An isoleucine on a strand of the target, a lipocalin-like domain-containing protein, stands out at this site: four side chains of the starting 66-residue minibinder gather around it. Nearby lies a hydrophobic patch bordered by charged residues. All structures and binding outcomes here are computational estimates, and none has been measured.

Target sequence: MKKLILLLVLAIVSTACHQQSDEEKINNLNGYWEIKKAELPEGITKEFKFSELVDYIQVENGEGFRMKVRPQLGGSFITSKDRENFEAKVENDSINLYYTTPYNSWKETVISSEENELKVINPRGIIYTYKRFTPYSTDYGQED

Starting binder: DDLDDLEEIVEAKAIILLRKMPGMSKAKKISGIYKTFNEENDDGYFKMSYERAEKLYEKYKAKAEQ

Structure prediction before any mutation:
């Protein structure tokens, strides 16, 4: 009896430990992301080898933006002035990102939002996989 | 953004490849699509199965002859 109850409690705790809150998933969007893969619905995959640009995402209180930035040696970034504003909404247990620019509106749904991996799907069924980008850190050698 | 146009890039690449293989057999055209899409280049590559390459051939063969 006690061993079965303990196993049930451990199972419940383990399941709860694997389930991120929607707030945690949205907060994990923050930072720099490098595109790695795009999976098209017809079984064609684009593998990205290298990209000079990464995505910077900032979100707070369900409102944010995405912009392309160019990483520099020493850890800085060249930014653009063009931002893709979005609202993050939790709908039917999914996180939807509603992007709006002066020219377009579109939606991406978060499939996973982990510390180092972001997956989103668009309405055409294309799945984008990103890896978290760490700024270059070569500053300490500059003055030698 | 290249990400917004991936489906159009696949279509254009398939049509261009087929137009470069006039008079070749169906099997050679499908093999050409398969090999060229899976070939690594500067920005990466498109991965697909041989079966998927056959579907691209069937989808775009008529358009490539225009």
């Amino acid at each position: 009896m006690k061993k079965l109850i303990l196993l049930l409690v451990l199972a419940i705790v383990s399941t709860a430990c694997h389930q991120q809150s929607d707030e945690e998933k949205i907060n994990n969007l923050n930072g720099y992301w490098e595109i790695k893969k795009a999976e098209l619905p017809e079984g064609i995959t684009k593998e990205f080898k290298f990209s000079e640009l990464v995505d910077y995402i900032q979100v707070e209180n369900g409102e944010g933006f995405r912009m392309k930035v160019r990483p520099q040696l020493g850890g800085s970034f060249i930014t653009s002035k063009d931002r893709e504003n979005f609202e993050a909404k939790v709908e039917n247990d999914s996180i939807n990102l509603y992007y709006t620019t002066p020219y377009n509106s579109w939606k991406e749904t978060v499939i996973s939002s982990e510390e180092n991996e972001l997956k989103v799907i668009n309405p055409r069924g294309i799945i984008y996989t990103y890896k978290r980008f760490t700024p270059y850190s070569t500053d300490y050698g500059q003055e030698d | 953004d290249d990400l917004d146009d991936l489906e159009e890039i696949v279509e254009a690449k398939a049509i261009i490849l087929l137009r470069k293989m006039p008079g070749m057999s169906k099997a050679k055209k499908i093999s050409g699509i398969y090999k060229t899409f899976n070939e690594e280049n500067d920005d990466g590559y498109f991965k697909m199965s041989y079966e998927r390459a056959e579907k691209l051939y069937e989808k775009y063969k008529a358009k490539a002859e225009q």

Each round changes the parent sequence, meaning the best design so far. Residues belong to the binder unless marked as the target's.

## Round 1

Would L3R/F46H make the binder better? Probably not; it looks worse. In the parent, loop residue L3 rests against target I35, F48 and Y128, and strand residue F46 against target K46. Charge may suit that hydrophobic patch poorly, but the variant cannot be placed reliably.

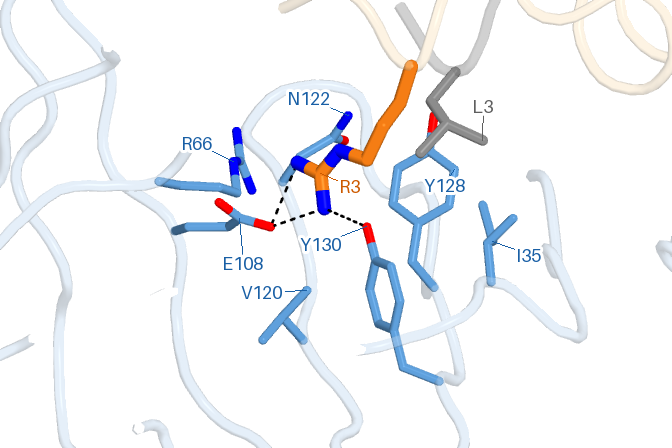
L3R near target I35 and Y128, with the old side chain gray, the new one orange and target residues blue. Only one of the repeated predictions is pictured each time, with dashes for its possible hydrogen bonds; some don't hold up in repeat predictions, and the text doesn't count them.

## Round 2

How is L3Q/D4L/R52M expected to bind relative to the parent sequence? Likely comparably, so the parent stays. Q3 loses target I35 and F48 but keeps target Y128 and hydrogen-bonds to target E108. L4 leans on target R124, while M52 gives up a salt bridge to target E42. Gains and losses may cancel.

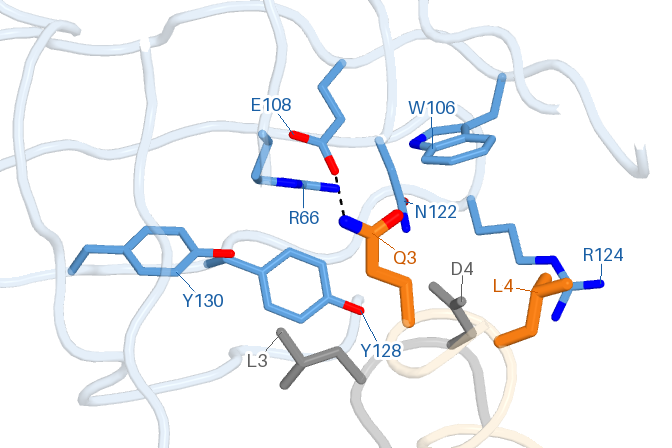
L3Q/D4L near target E108, R124 and Y128.

## Round 3

What does M48W do to binding? It is predicted to impair it severely. M48, just past the binder's strand, lies against target I44. Tryptophan may be too bulky there, though no dependable pose confirms this.

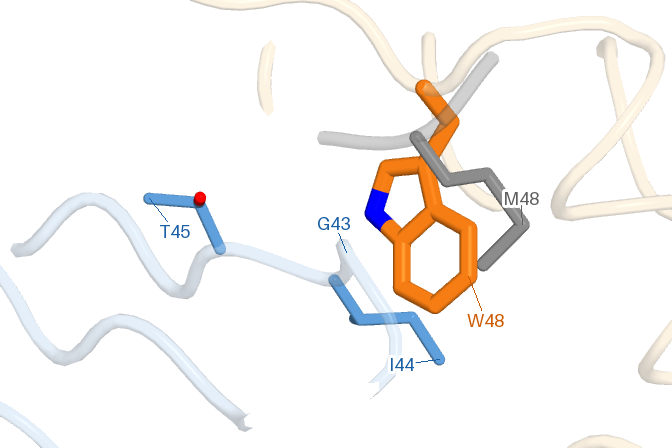
M48W, overlaid on the parent's pose, near target I44.

## Round 4

Hypothetically, would D4Y/G44S/F46Y make binding worse or better? Worse, by prediction. The parent's D4 has a backbone hydrogen bond with target R124, G44 skims the target's strand, and F46 meets target K46. All three grow, but the variant's uncertain placement leaves the cause open.

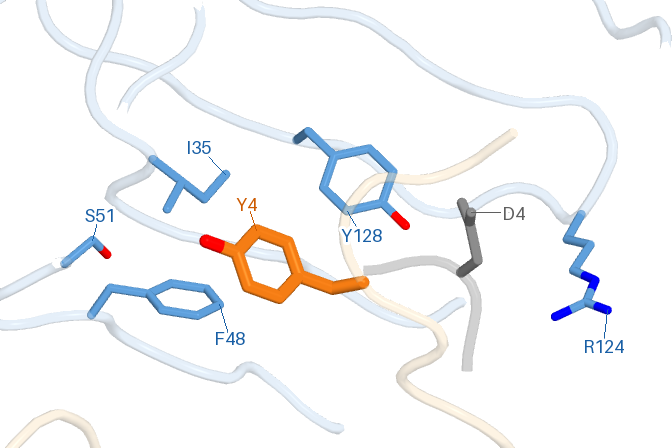
D4Y near target F48, R124 and Y128.

## Round 5

Does D4P/L56S represent an improvement in binding? No, a large predicted regression, with no trustworthy pose. Proline constrains the loop beside target R124, and serine in the third helix probably cannot cover target I44 as L56 does. Either could be responsible.

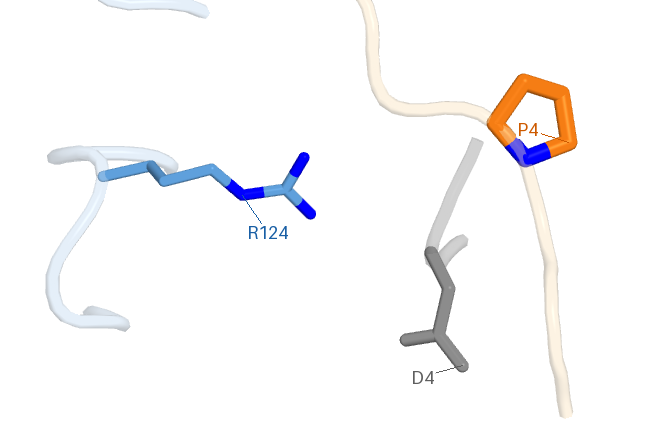
D4P, overlaid on the parent's pose, near target R124.

## Round 6

Would V10D/E40D/R52M make the binder better? Probably not; it looks far worse, and its placement is unclear. Aspartate puts charge where V10, in the first helix, touches target I44. E40D shortens the partner of target K49, and R52M removes the charge facing target E42. Their separate costs are unknown.

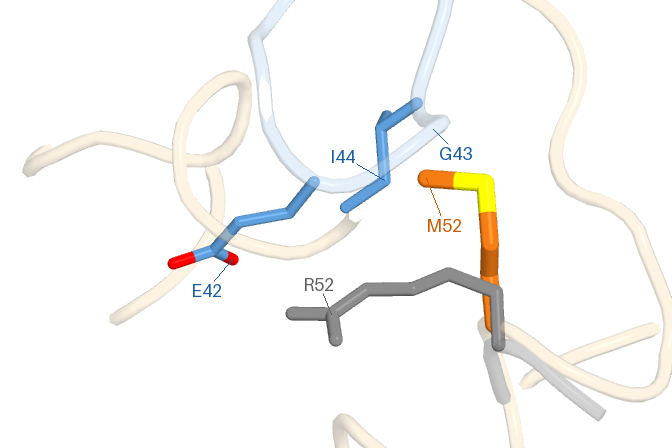
R52M, overlaid on the parent's pose, near target E42 and I44.

## Round 7

How should D1T/E40F/R52E compare with the parent sequence? Binding is likely impaired. The replaced residues form salt bridges with target K68, K49 and E42, respectively. Losing all three plausibly hurts, although the new contacts cannot be read reliably.

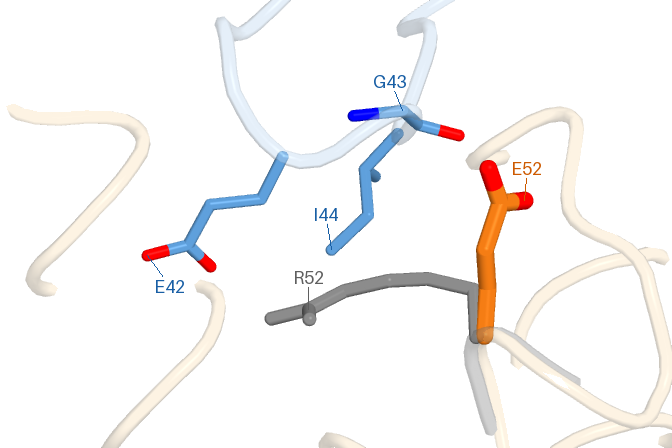
R52E, overlaid on the parent's pose, near target E42 and I44.

## Round 8

What does E7D/E40D do to binding? It sharply weakens predicted binding, leaving no convincing pose. Helix residue E7 pairs with target R124, and loop residue E40 with target K49. Aspartate keeps the charge, so its shorter reach or poorer fit in a helix may be to blame.

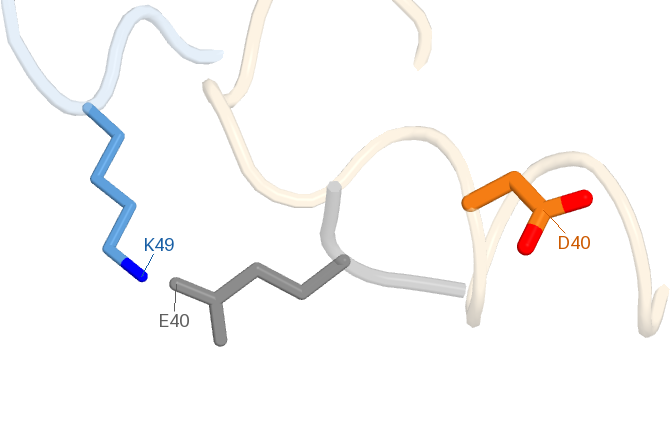
E40D, overlaid on the parent's pose, near target K49.

## Round 9

Would Y45I, hypothetically, leave binding worse or better? Better, as modelled, and it is carried forward. Both residues touch target E47 and hydrogen-bond to it backbone to backbone, so contacts do not explain the gain. Isoleucine's preference for strands might.

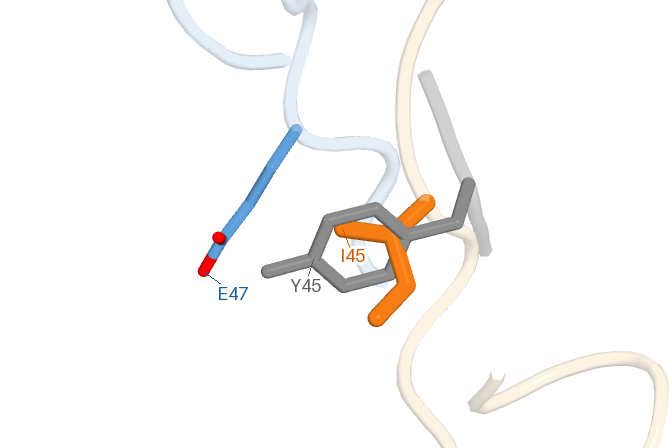
Y45I beside target E47.

## Round 10

Does E7L/K47R improve binding? Yes, a predicted improvement, and both changes join the parent sequence. L7 trades a salt bridge for packing against target L40, R124 and I126, while E8 takes over the pairing with target R124. R47 keeps lysine's contacts with target T45 and E47. The added packing may explain the gain, but neither change is tested alone.

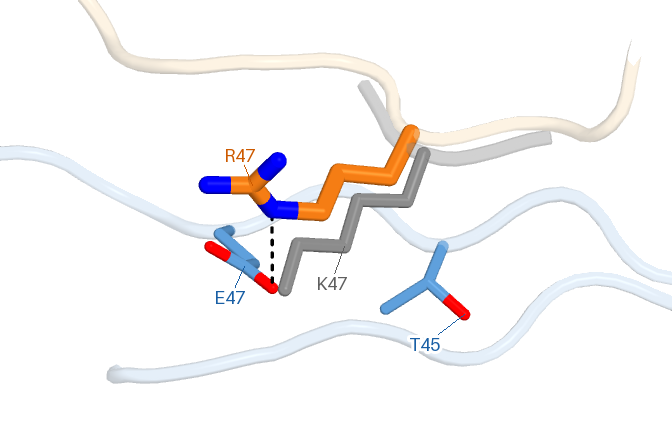
K47R beside target T45 and E47.

## Round 11

Would L7Q make the binder better? Probably not; it looks worse. Glutamine still reaches target L40, R124 and I126, suggesting that its polar tip suits this largely nonpolar surface less well than leucine. Elsewhere, R52 loses its salt bridge to target E42.

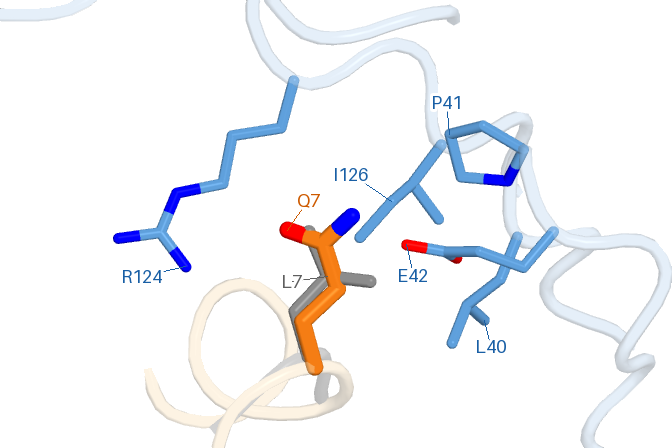
L7Q near target L40, R124 and I126.

## Round 12

What is expected of L3F/N41L/R47N relative to the parent sequence? Binding is likely much impaired, with no settled pose. Phenylalanine may crowd the space L3 fills beside target I35 and F48, and N47 cannot keep the salt bridge to target E47. The parent's N41 only grazes target K49.

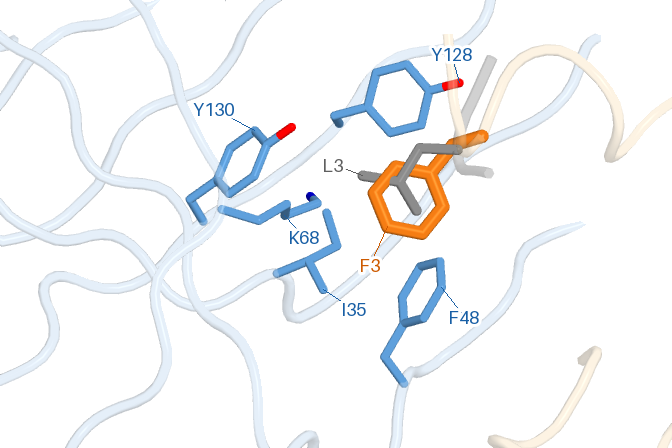
L3F near target I35, F48 and Y128.

## Round 13

What does L3I/D4E do to binding? It is expected to impair it. I3 holds target Y128 but loses target I35 and F48, perhaps because it branches closer to the backbone. E4 makes little contact, and E8 loses its pairing with target R124.

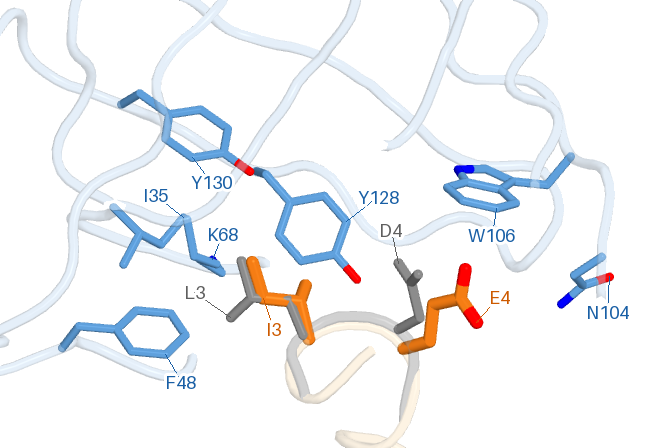
L3I/D4E near target I35, F48 and Y128.

## Round 14

Hypothetically, would D4S/V10W/R47H bind worse or better? Far worse, by prediction, and without a reliable pose. Serine removes a charge near target E84 and E108. Any relief may be outweighed by tryptophan's bulk beside target L40 and I44, or by mostly neutral histidine facing target E47.

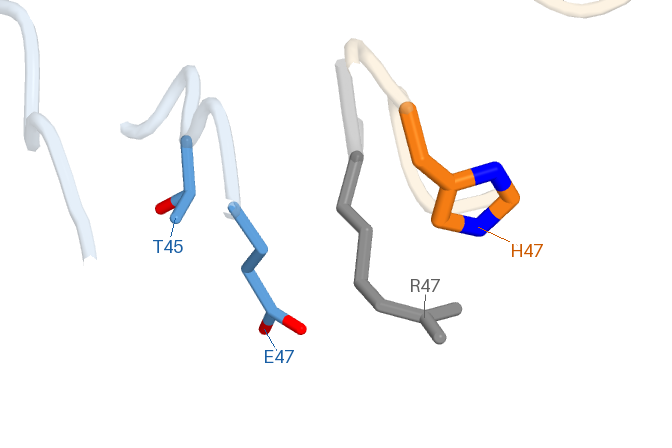
R47H beside target T45 and E47.

## Round 15

Is D43N an improvement in binding? No; it is predicted to be neither better nor worse, so D43 stays. This loop position exchanges a salt bridge with target K46 for a backbone hydrogen bond, suggesting that its charge is dispensable.

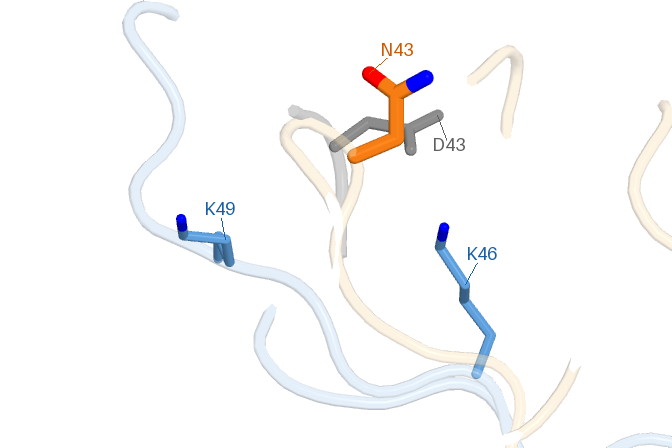
D43N near target K46 and K49.

## Round 16

Would M48I/R52A make the binder better? Probably, yes, and both changes are kept. I48 still lies against target I44, while A52 surrenders arginine's bonds to target E42. V10 now settles against target I44, and I45 against target E47. The binder may seat more closely, though neither change can be credited separately.

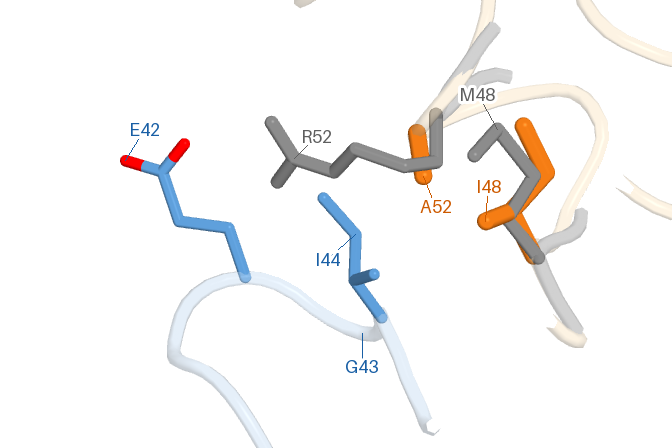
M48I/R52A near target E42, G43 and I44.

## Round 17

How is L6A/L7A expected to fare against the parent sequence? Binding is likely greatly impaired. Both helix leucines cover target L40. A6 meets target Y128 instead, A7 hardly reaches the surface, and L3 loses target I35 and F48. The hydrophobic cluster appears to loosen as a whole.

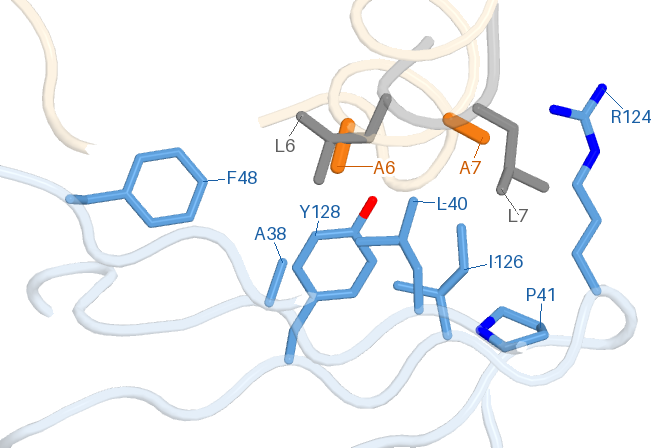
L6A/L7A near target L40, I126 and Y128.

## Round 18

What does D4E/D5N/N41D do to binding? It enhances predicted binding, and all three changes are kept. E4 escapes aspartate's close approach to like-charged target E108, and D41 swaps a backbone hydrogen bond to target K49 for a salt bridge with target K46. Position 5 has no lasting contact either way. Better charge matching is a plausible shared cause.

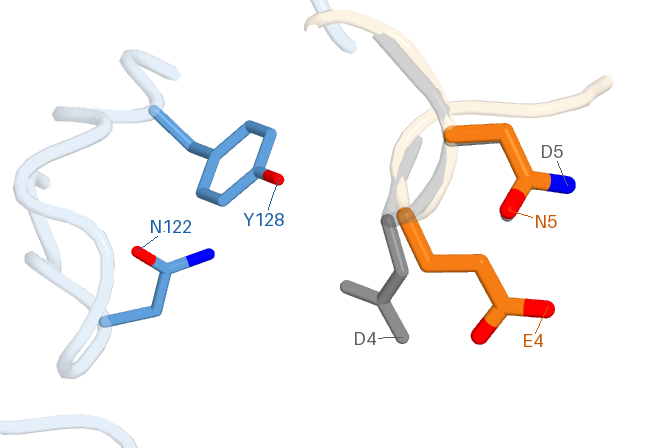
D4E/D5N near target N122 and Y128.

## The resulting design

The best design carries D4E/D5N/E7L/N41D/Y45I/K47R/M48I/R52A and is predicted to bind far better than the start, with a confidently modelled interface.

Final binder: DDLENLLEIVEAKAIILLRKMPGMSKAKKISGIYKTFNEEDDDGIFRISYEAAEKLYEKYKAKAEQ

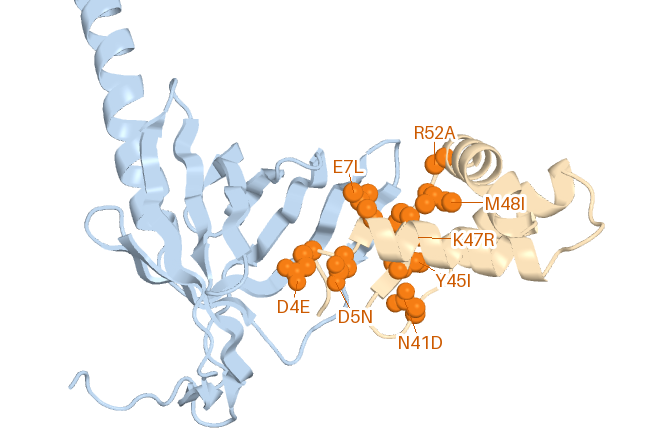
The final complex, with the target pale blue, the binder pale orange and changed side chains as orange spheres.

## What this target wants

The predictions favor leucines at binder positions 3, 6 and 7, covering target I35, L40, F48, I126 and Y128. Around target I44 they favor the nonpolar group V10, F46, I48 and L56. The binder's strand pairs with the backbone of target T45 and E47, with isoleucine preferred at position 45 and a positive side chain at 47.

Acidic residues suit the basic border: D1 meets target K68, E8 meets target R124, E40 meets target K49, and D41 and D43 meet target K46. Not every salt bridge appears necessary, since those from positions 43 and 52 can go without a predicted loss.

The predictions argue against tryptophan at 48, glutamine at 7, and shrinking positions 6 and 7 together. Less certainly, because the changes come in groups, they also disfavor charge or bulk at 3 and 10, serine at 56, and replacing E40 or the positive charge at 47.